Target, the protein-export protein SecB from Hypericibacter: MADAPFQPVSDPFAANQPPAGAPITVMGQFLKDLSFESPNMPALMEQAGRVPQGLIKVDVKARKLPQAEQQYEVMLSLRAEARHQDQVAYIAELQYGGLFQVGQIGTRMIEPLLLIEAPRLLFPFAREIIANIIQQAGFRAMLIHPIDFAMHYREQKSQGAAPAVV

Starting design, a 72-residue minibinder: DEYLSISAAFFARRNGGDGIVPEIPDDAFAFLDENADRLSAEDKREILRFARFVFRERGDEARVRRAEELLR

Structure prediction before any mutation:
């Protein structure tokens, strides 16, 4: 492959191939839904500089796109509810999505790519959206620490068959 | 065409700066007690299942048993 003096007519490395070593490619990202409420403002204004106690729920859902080969939608849904003692400071909800192309990889590896790698790639953007709206609403910005999606995936797989929750 | 999913519920506490650590299983039982009025049954189960998984990985059998009792 010593094609050092490349001619304009040929490109021995070209073609419509994804970069080597990239089993998943981000094709696009989008904000699907964002909501925010702060029902006890302005009464809580004096406390806005304090960090409230928070509950954060994250859901990751992935689906295959029916009209495209090896393309998937991964949706990261995030809900953050924060309280000062007994009063709700704010509730923020976000659905942040990405379109992913999966390269040539074993079928059993598709699920970890979509439920671990894809959400890891989306999360920094989602956390910034949440932090910004919280700050713009008059509260101290909340930057959520990176989530260990691999740990949560392993926990889910450790449950074996679908849990009989009922 | 099928959805693949994971769900997680966390509690958050202040890290030494402005960051919030979403997964603190050592305090899971206290968090559940302090927030019982705002947690759905499903949120409580998700927190407990994840805490149990972490306690099992650490070999903390007492906390595993406590989580299992609360999951019944």
């Amino acid at each position: 492959m010593a094609d050092a003096p490349f001619q304009p007519v040929s490109d021995p490395f070209a073609a419509n191939q994804p970069p080597a070593g990239a089993p998943i490619t981000v094709m696009g990202q989008f904000l699907k839904d964002l909501s925010f409420e702060s029902p006890n403002m302005p009464a809580l204004m004096e406390q806005a500089g304090r960090v409230p106690q928070g509950l954060i729920k994250v859901d990751v859902k992935a689906r295959k796109l029916p009209q495209a080969e090896q393309q998937y939608e991964v949706m990261l849904s995030l809900r953050a509810e924060a309280r000062h003692q007994d009063q709700v400071a704010y509730i923020a909800e976000l659905q942040y999505g990405g379109l992913f192309q999966v390269g040539q990889i074993g079928t059993r590896m598709i699920e970890p790519l979509l439920l671990i790698e894809a959400p890891r790639l989306l999360f920094p953007f989602a956390r910034e959206i949440i932090a910004n709206i919280i700050q713009q609403a008059g509260f101290r910005a909340m930057l959520i620490h990176p989530i260990d999606f691999a740990m949560h995936y392993r926990e889910q797989k450790s449950q074996g068959a679908a849990p009989a929750v009922v | 065409d099928e959805y693949l999913s994971i769900s997680a519920a966390f509690f958050a506490r202040r890290n030494g700066g402005d960051g919030i650590v979403p997964e603190i299983p050592d305090d899971a039982f206290a968090f559940l007690d302090e927030n019982a009025d705002r947690l759905s049954a499903e949120d409580k189960r998700e927190i407990l299942r994840f805490a149990r998984f972490v306690f099992r990985e650490r070999g903390d059998e007492a906390r595993v048993r406590r989580a299992e009792e609360l999951l019944r």

The site on SecB comprised a strand from Gln53 to Arg63, a loop from Arg140 to Asp148, the helix following that loop, and helical residues around Leu115. The binder's first strand paired with the target strand, its next loop lay along the target loop, and its second helix met the target helix. All structures and binding effects described here were computed, not measured.

Each mutant was built on the working design, the best one up to that point. Swapped residues always belong to the binder, and the partners they touched belong to SecB.

## Mutant 1

A9R changed a strand residue that grazed target Ile56 and Lys57, E23D shortened a loop residue hydrogen-bonded to His152, and R49F replaced a helix residue resting on Gln159. In short, the prediction was much worse binding. No reliable pose emerged, so the responsible swap remained unknown.

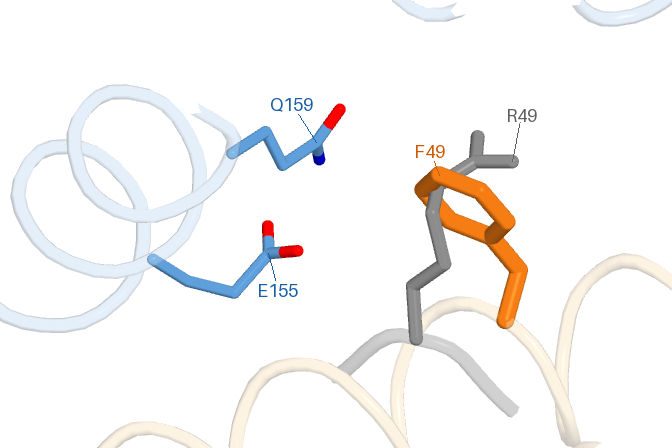
R49F overlaid on the earlier pose by target Glu155 and Gln159, with the old side chain gray, the new one orange and target residues blue. The close-ups each come from a single predicted structure, whose polar contacts are dashed; only those that persist from model to model count as bonds in the text.

## Mutant 2

Y3F removed the hydroxyl from a residue lying against target Arg63. I20M changed a loop residue that packed on Met142 and made backbone hydrogen bonds with Leu143 and His145. Predicted target engagement fell below that of the working design. The complex could not be modelled confidently, leaving the cause open.

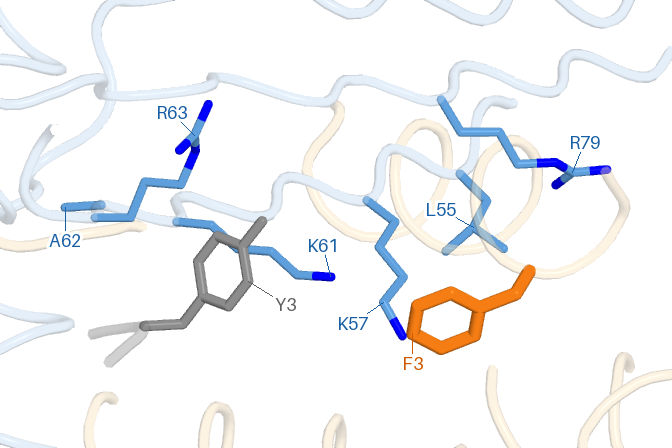
Y3F overlaid on the earlier pose near target Lys61, Ala62 and Arg63.

## Mutant 3

G19K added a charged side chain where the loop brushed target Leu143, and F53H altered a helix residue packed against Met151, Arg154, Glu155 and Ser158. Swapping these in left a weaker predicted binder, with no dependable pose. Losing either glycine's flexibility or phenylalanine's hydrophobic face could have been responsible.

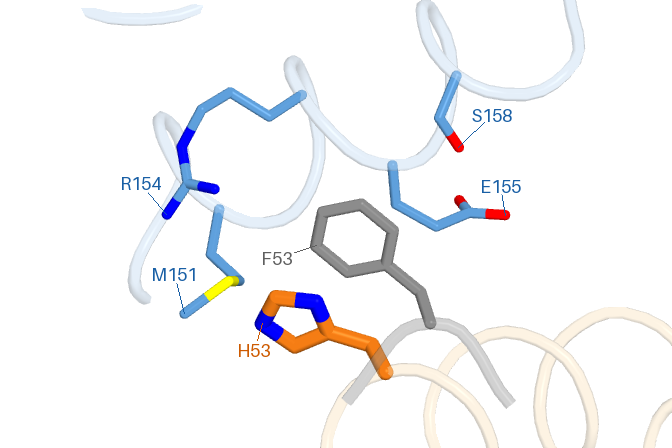
F53H overlaid on the earlier pose beside target Met151, Arg154, Glu155 and Ser158.

## Mutant 4

F10W enlarged a strand residue that paired with target Ile56 and packed on Ile56, Val58, Ile147 and His152. D43M removed a salt-bridge partner of Lys57. Adding both was expected to make binding far weaker. The placement was uncertain, so crowding by tryptophan and loss of the charge pair were only possible explanations.

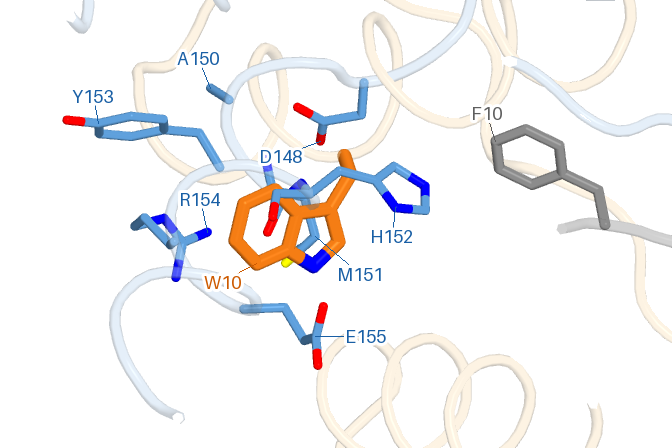
F10W overlaid on the earlier pose near target Asp148, Met151 and His152.

## Mutant 5

E57Q neutralized a residue in the second helix that formed a salt bridge with target Arg154. The mutant looked like a far worse binder in the prediction and had no trustworthy pose. This suggested that the starting design depended on that charge pair.

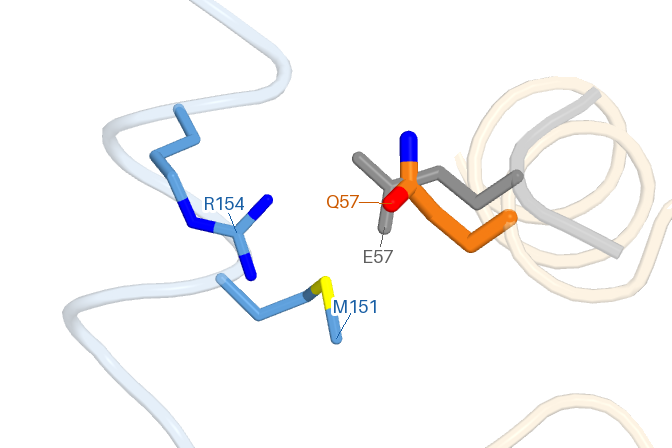
E57Q overlaid on the earlier pose by target Met151 and Arg154.

## Mutant 6

F10L shrank the strand residue packed among target Ile56, Val58, Ile147 and His152. R38W replaced a loop arginine lying against the like-charged Arg83, and A41D changed a helix residue with no lasting target contact. The short version was better predicted binding, and this became the working design.

Trp38 packed on target Leu55, Glu81 and Arg83, while neither Leu10 nor Asp41 held a steady contact. Binder Phe31 shifted from Leu55 to Gly54, Asn35 hydrogen-bonded to Gln53, and Asp43 reached Leu55. Trading charge repulsion for a broad aromatic surface plausibly helped, though no swap was tested alone.

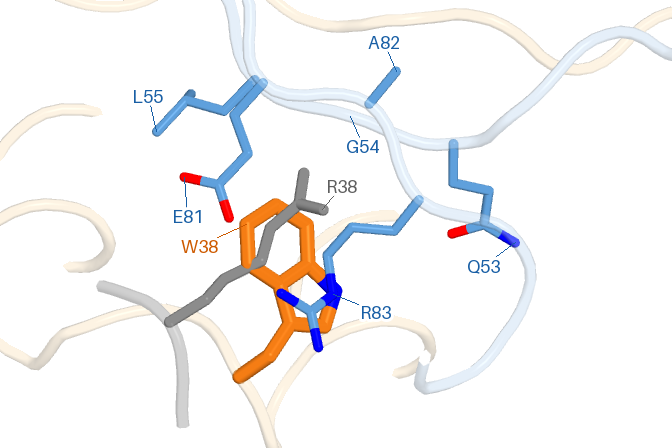
R38W among target Leu55, Glu81 and Arg83.

## Mutant 7

L4P changed a strand residue packed on target Leu115, and I20E put an acid where the loop skimmed Leu143 and His145. The computed effect on target engagement was a reduction. Pro4 touched Glu111 instead, Glu20 only grazed Leu143, and binder Asn35 lost its bond to Gln53. Proline lacks a backbone NH and may have suited the strand poorly.

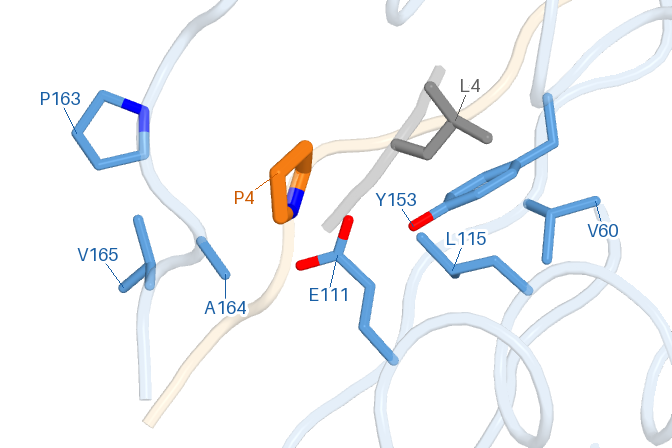
L4P near target Val60, Glu111 and Leu115.

## Mutant 8

L4I reshaped the residue on target Leu115, E23D shortened the partner of His152, and F31D put a charge in place of the ring on Gly54. Swapping in all three gave a much weaker predicted binder, without a credible pose. E23D had also appeared in mutant 1, making it a suspect but not an established cause.

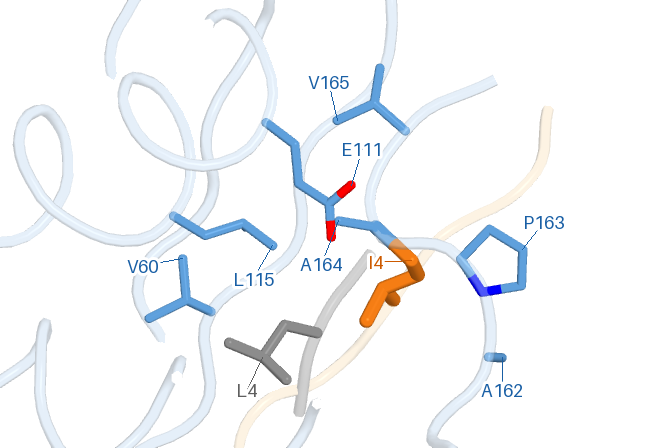
L4I near target Val60, Glu111 and Leu115.

## Mutant 9

V21H changed a loop residue that packed on target Met142 and made a backbone hydrogen bond with His145. Adding it was predicted to make little difference to binding, and it was not kept. His21 packed on target His145, while binder Ile20 took over the backbone bond, perhaps offsetting what was lost.

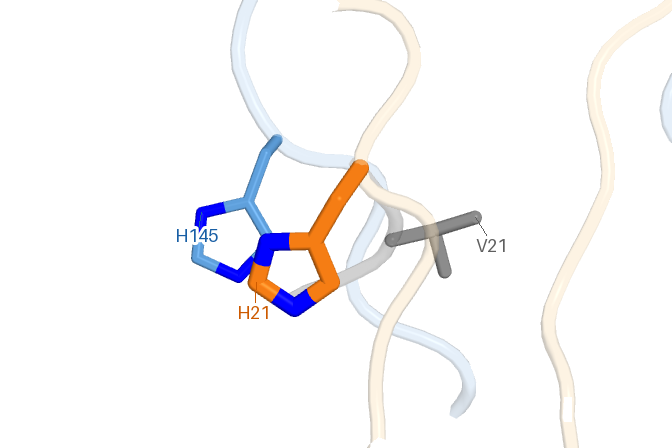
V21H beside target His145, with the old binder overlaid on the new pose.

## Mutant 10

D1N neutralized the terminal residue that brushed target Lys64. A8M lengthened a strand residue in light contact with Ile56, Lys57, Val58 and His152. The mutant looked like a worse binder in the model.

Asn1 grazed Arg63, and Met8 paired with Val58 and packed on Val58, Phe149 and His152. However, the binder's first helix lost its contacts with Gln53 and Gly54, which may have outweighed the local gain.

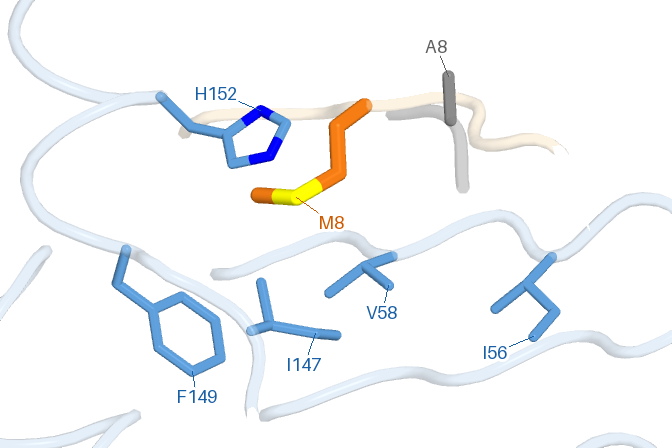
A8M among target Val58, Phe149 and His152.

## Mutant 11

E46Q neutralized a helix residue salt-bridged to target Lys57. In brief, binding was predicted to improve, and the swap joined the working design.

Gln46 still hydrogen-bonded to Lys57. Binder Ile6 gained packing on Val60 and Ala9 on Lys57, although Glu34 lost its bond to Gln53. With binder Asp43 nearby to pair with that lysine, a second acid may have been unnecessary.

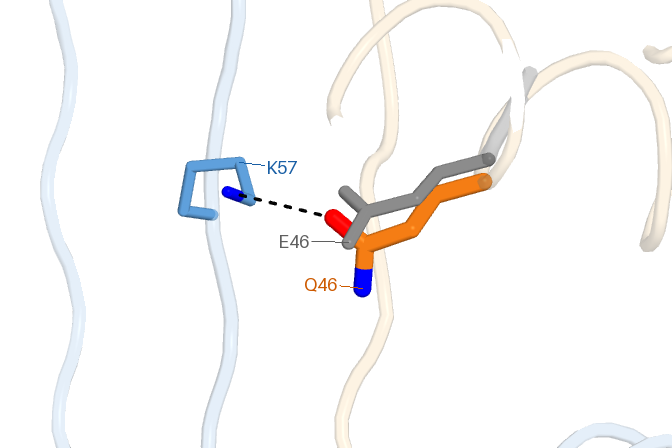
E46Q beside target Lys57.

## Mutant 12

E2S changed a residue backbone-bonded to target Lys64, S5N one packed on Lys61, and E57S the salt-bridge partner of Arg154. Modelled target engagement dropped sharply. Asn5 made a backbone hydrogen bond to Gln156, but Ser2 only grazed Ala62 and Ser57 only Met151. Packing on Leu55, Lys57 and Val60 also thinned, so the cost was probably spread over several places.

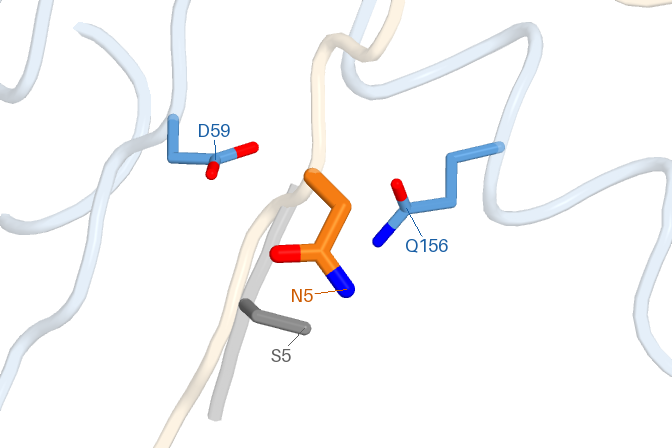
S5N near target Asp59 and Gln156, with the old binder overlaid on the new pose.

## Mutant 13

F50Y added a hydroxyl to the helix residue packed on target Met151, His152 and Glu155. Swapping it in left a weaker predicted binder. Tyr50 kept the same partners, so the contacts did not explain the drop; partly burying a polar group was one possible cost.

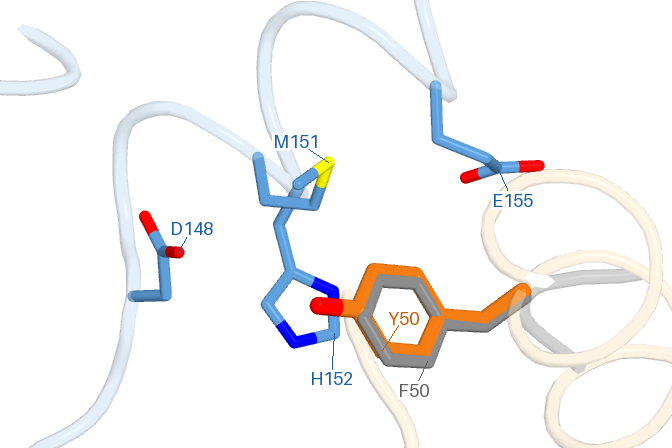
F50Y against target Met151, His152 and Glu155.

## Mutant 14

R13H changed a loop residue that brushed target Gln53, and W38Y shrank the ring spanning Leu55, Glu81 and Arg83. Adding the pair was expected to weaken binding. His13 grazed Val51 and Pro52, Tyr38 retained only Arg83, and binder Glu57 lost its salt bridge to Arg154. The smaller ring's reduced coverage may have contributed.

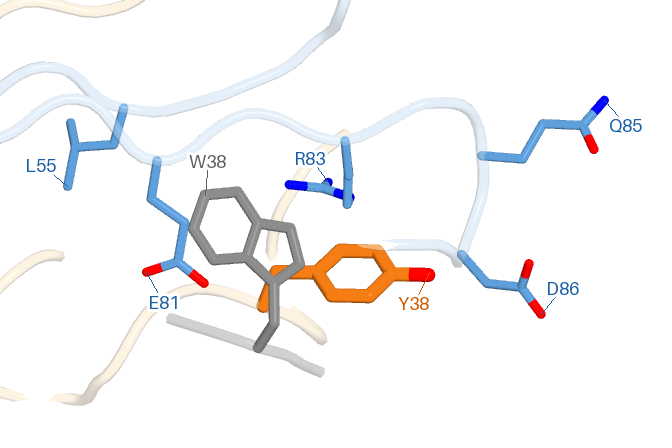
W38Y near target Leu55, Glu81 and Arg83.

## Mutant 15

Y3W replaced a residue that now hydrogen-bonded to target Lys61 and packed on Lys61 and Val166. A9L enlarged one resting on Lys57. The mutant looked, computationally, like a worse binder. Trp3 packed on Lys61, Ala62 and Arg63, and Leu9 on Leu55 and Lys57. The extra bulk perhaps failed to repay the lost hydrogen bond and binder Ser5's lost contact with Lys61.

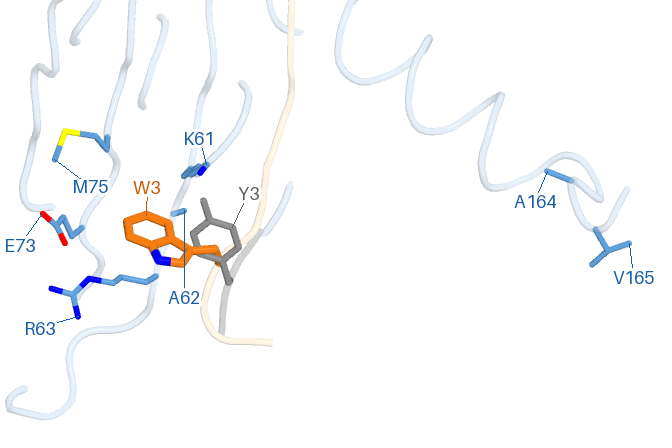
Y3W beside target Lys61, Ala62 and Arg63.

## Mutant 16

I6L reshaped a strand residue packed on target Val60, Leu115, Tyr153 and Gln156, and A8I enlarged one touching His152. Their backbones paired with Val60 and Val58, respectively. In short, the two swaps were predicted to give tighter binding, and both entered the working design.

Both backbone pairings survived. Leu6 exchanged Tyr153 for His152, and Ile8 added packing on Val58 and Phe149. Binder Val21 also reached Ile144, and Glu23 reached Ile147. The pair probably filled the hydrophobic groove between the target's strand and helix more snugly. Met8 had reached the same partners in mutant 10, so those contacts alone did not ensure a gain.

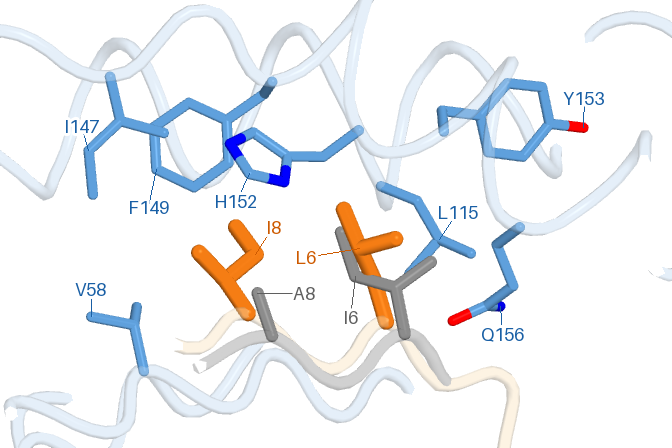
I6L and A8I among target Val58, Leu115, Phe149, His152 and Gln156.

## Mutant 17

E57Q again neutralized the partner of target Arg154, now in the updated working design. Predicted target engagement was comparable, and the swap was not kept. Gln57 made only glancing contact with Arg154. Unlike in mutant 5, the rest of the interface apparently could compensate for the missing salt bridge.

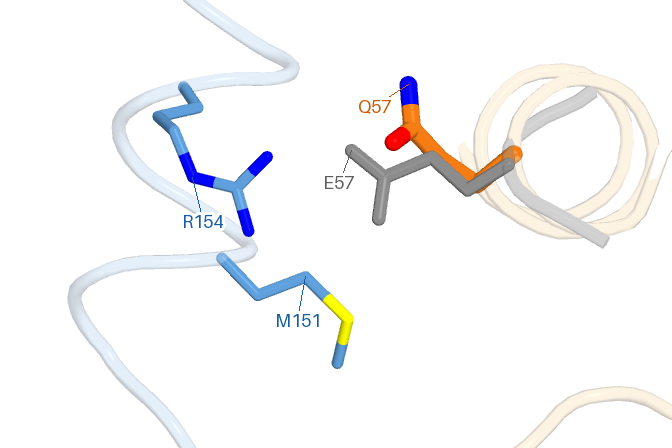
E57Q near target Met151 and Arg154.

## Mutant 18

V21H changed a residue now packed on target Ile56, Met142 and Ile144 and backbone-bonded to Leu143 and His145. F31W enlarged the ring on Gly54. Swapping in both produced a weaker predicted binder.

His21 packed only on target His145, Trp31 merely brushed Gln53 and Gly54, and binder Gly19 lost its backbone bond to Leu143. V21H alone had been neutral earlier, so either valine had become more important or F31W carried the cost.

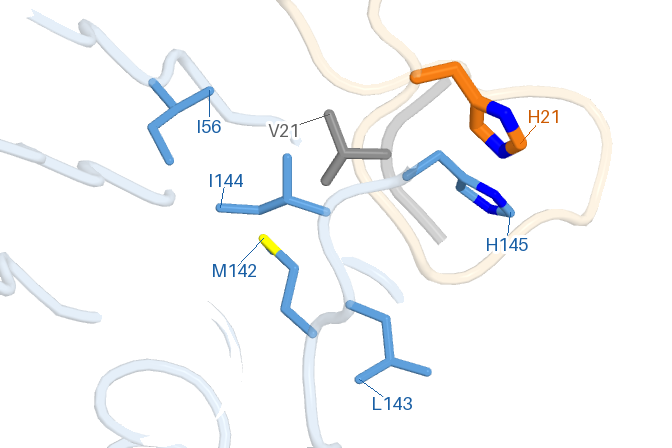
V21H near target Ile56, Met142, Ile144 and His145.

## What the target wanted

The best design overall was mutant 16, carrying I6L, A8I, F10L, R38W, A41D and E46Q. It was predicted to bind far better than the starting design, with a confidently modelled interface.

Final sequence: DEYLSLSIALFARRNGGDGIVPEIPDDAFAFLDENADWLSDEDKRQILRFARFVFRERGDEARVRRAEELLR

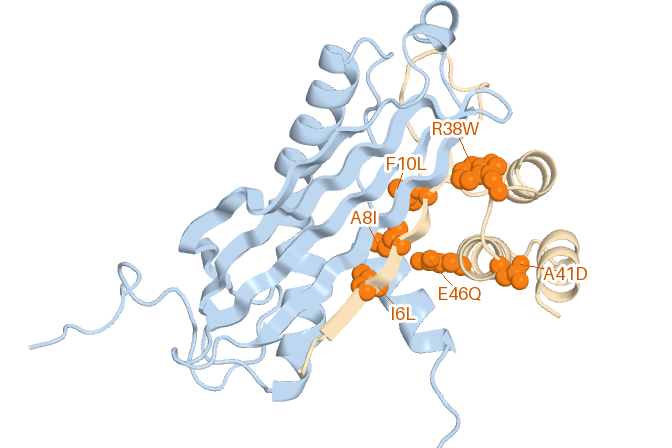
The final complex, with the target pale blue, the binder pale orange and side chains that differ from the start as orange spheres.

The predictions favored a binder strand paired along target Gly54 to Ala62, with aliphatic side chains at Leu4, Leu6, Ile8 and Leu10 covering target Leu115, Val60, Val58, Phe149 and Ile147. In the binder's loop, hydrophobic Val21 and backbone hydrogen bonds held target Met142 to His145, while Glu23 reached His152.

They also favored a broad aromatic at binder position 38 over target Leu55 and Arg83, and phenylalanines at 50 and 53 against the helix around Met151. Target Lys57 was best served by acidic Asp43 with neutral Gln46. Glu57 paired with target Arg154, but its charge mattered much less in the final design.

The clearest things to avoid were a hydroxyl on Phe50 and removing Glu57's charge from an unimproved interface. Proline at 4, tryptophan at 10, aspartate at 23 and tyrosine at 38 appeared only in mutants with poorer predicted binding, though always alongside other swaps.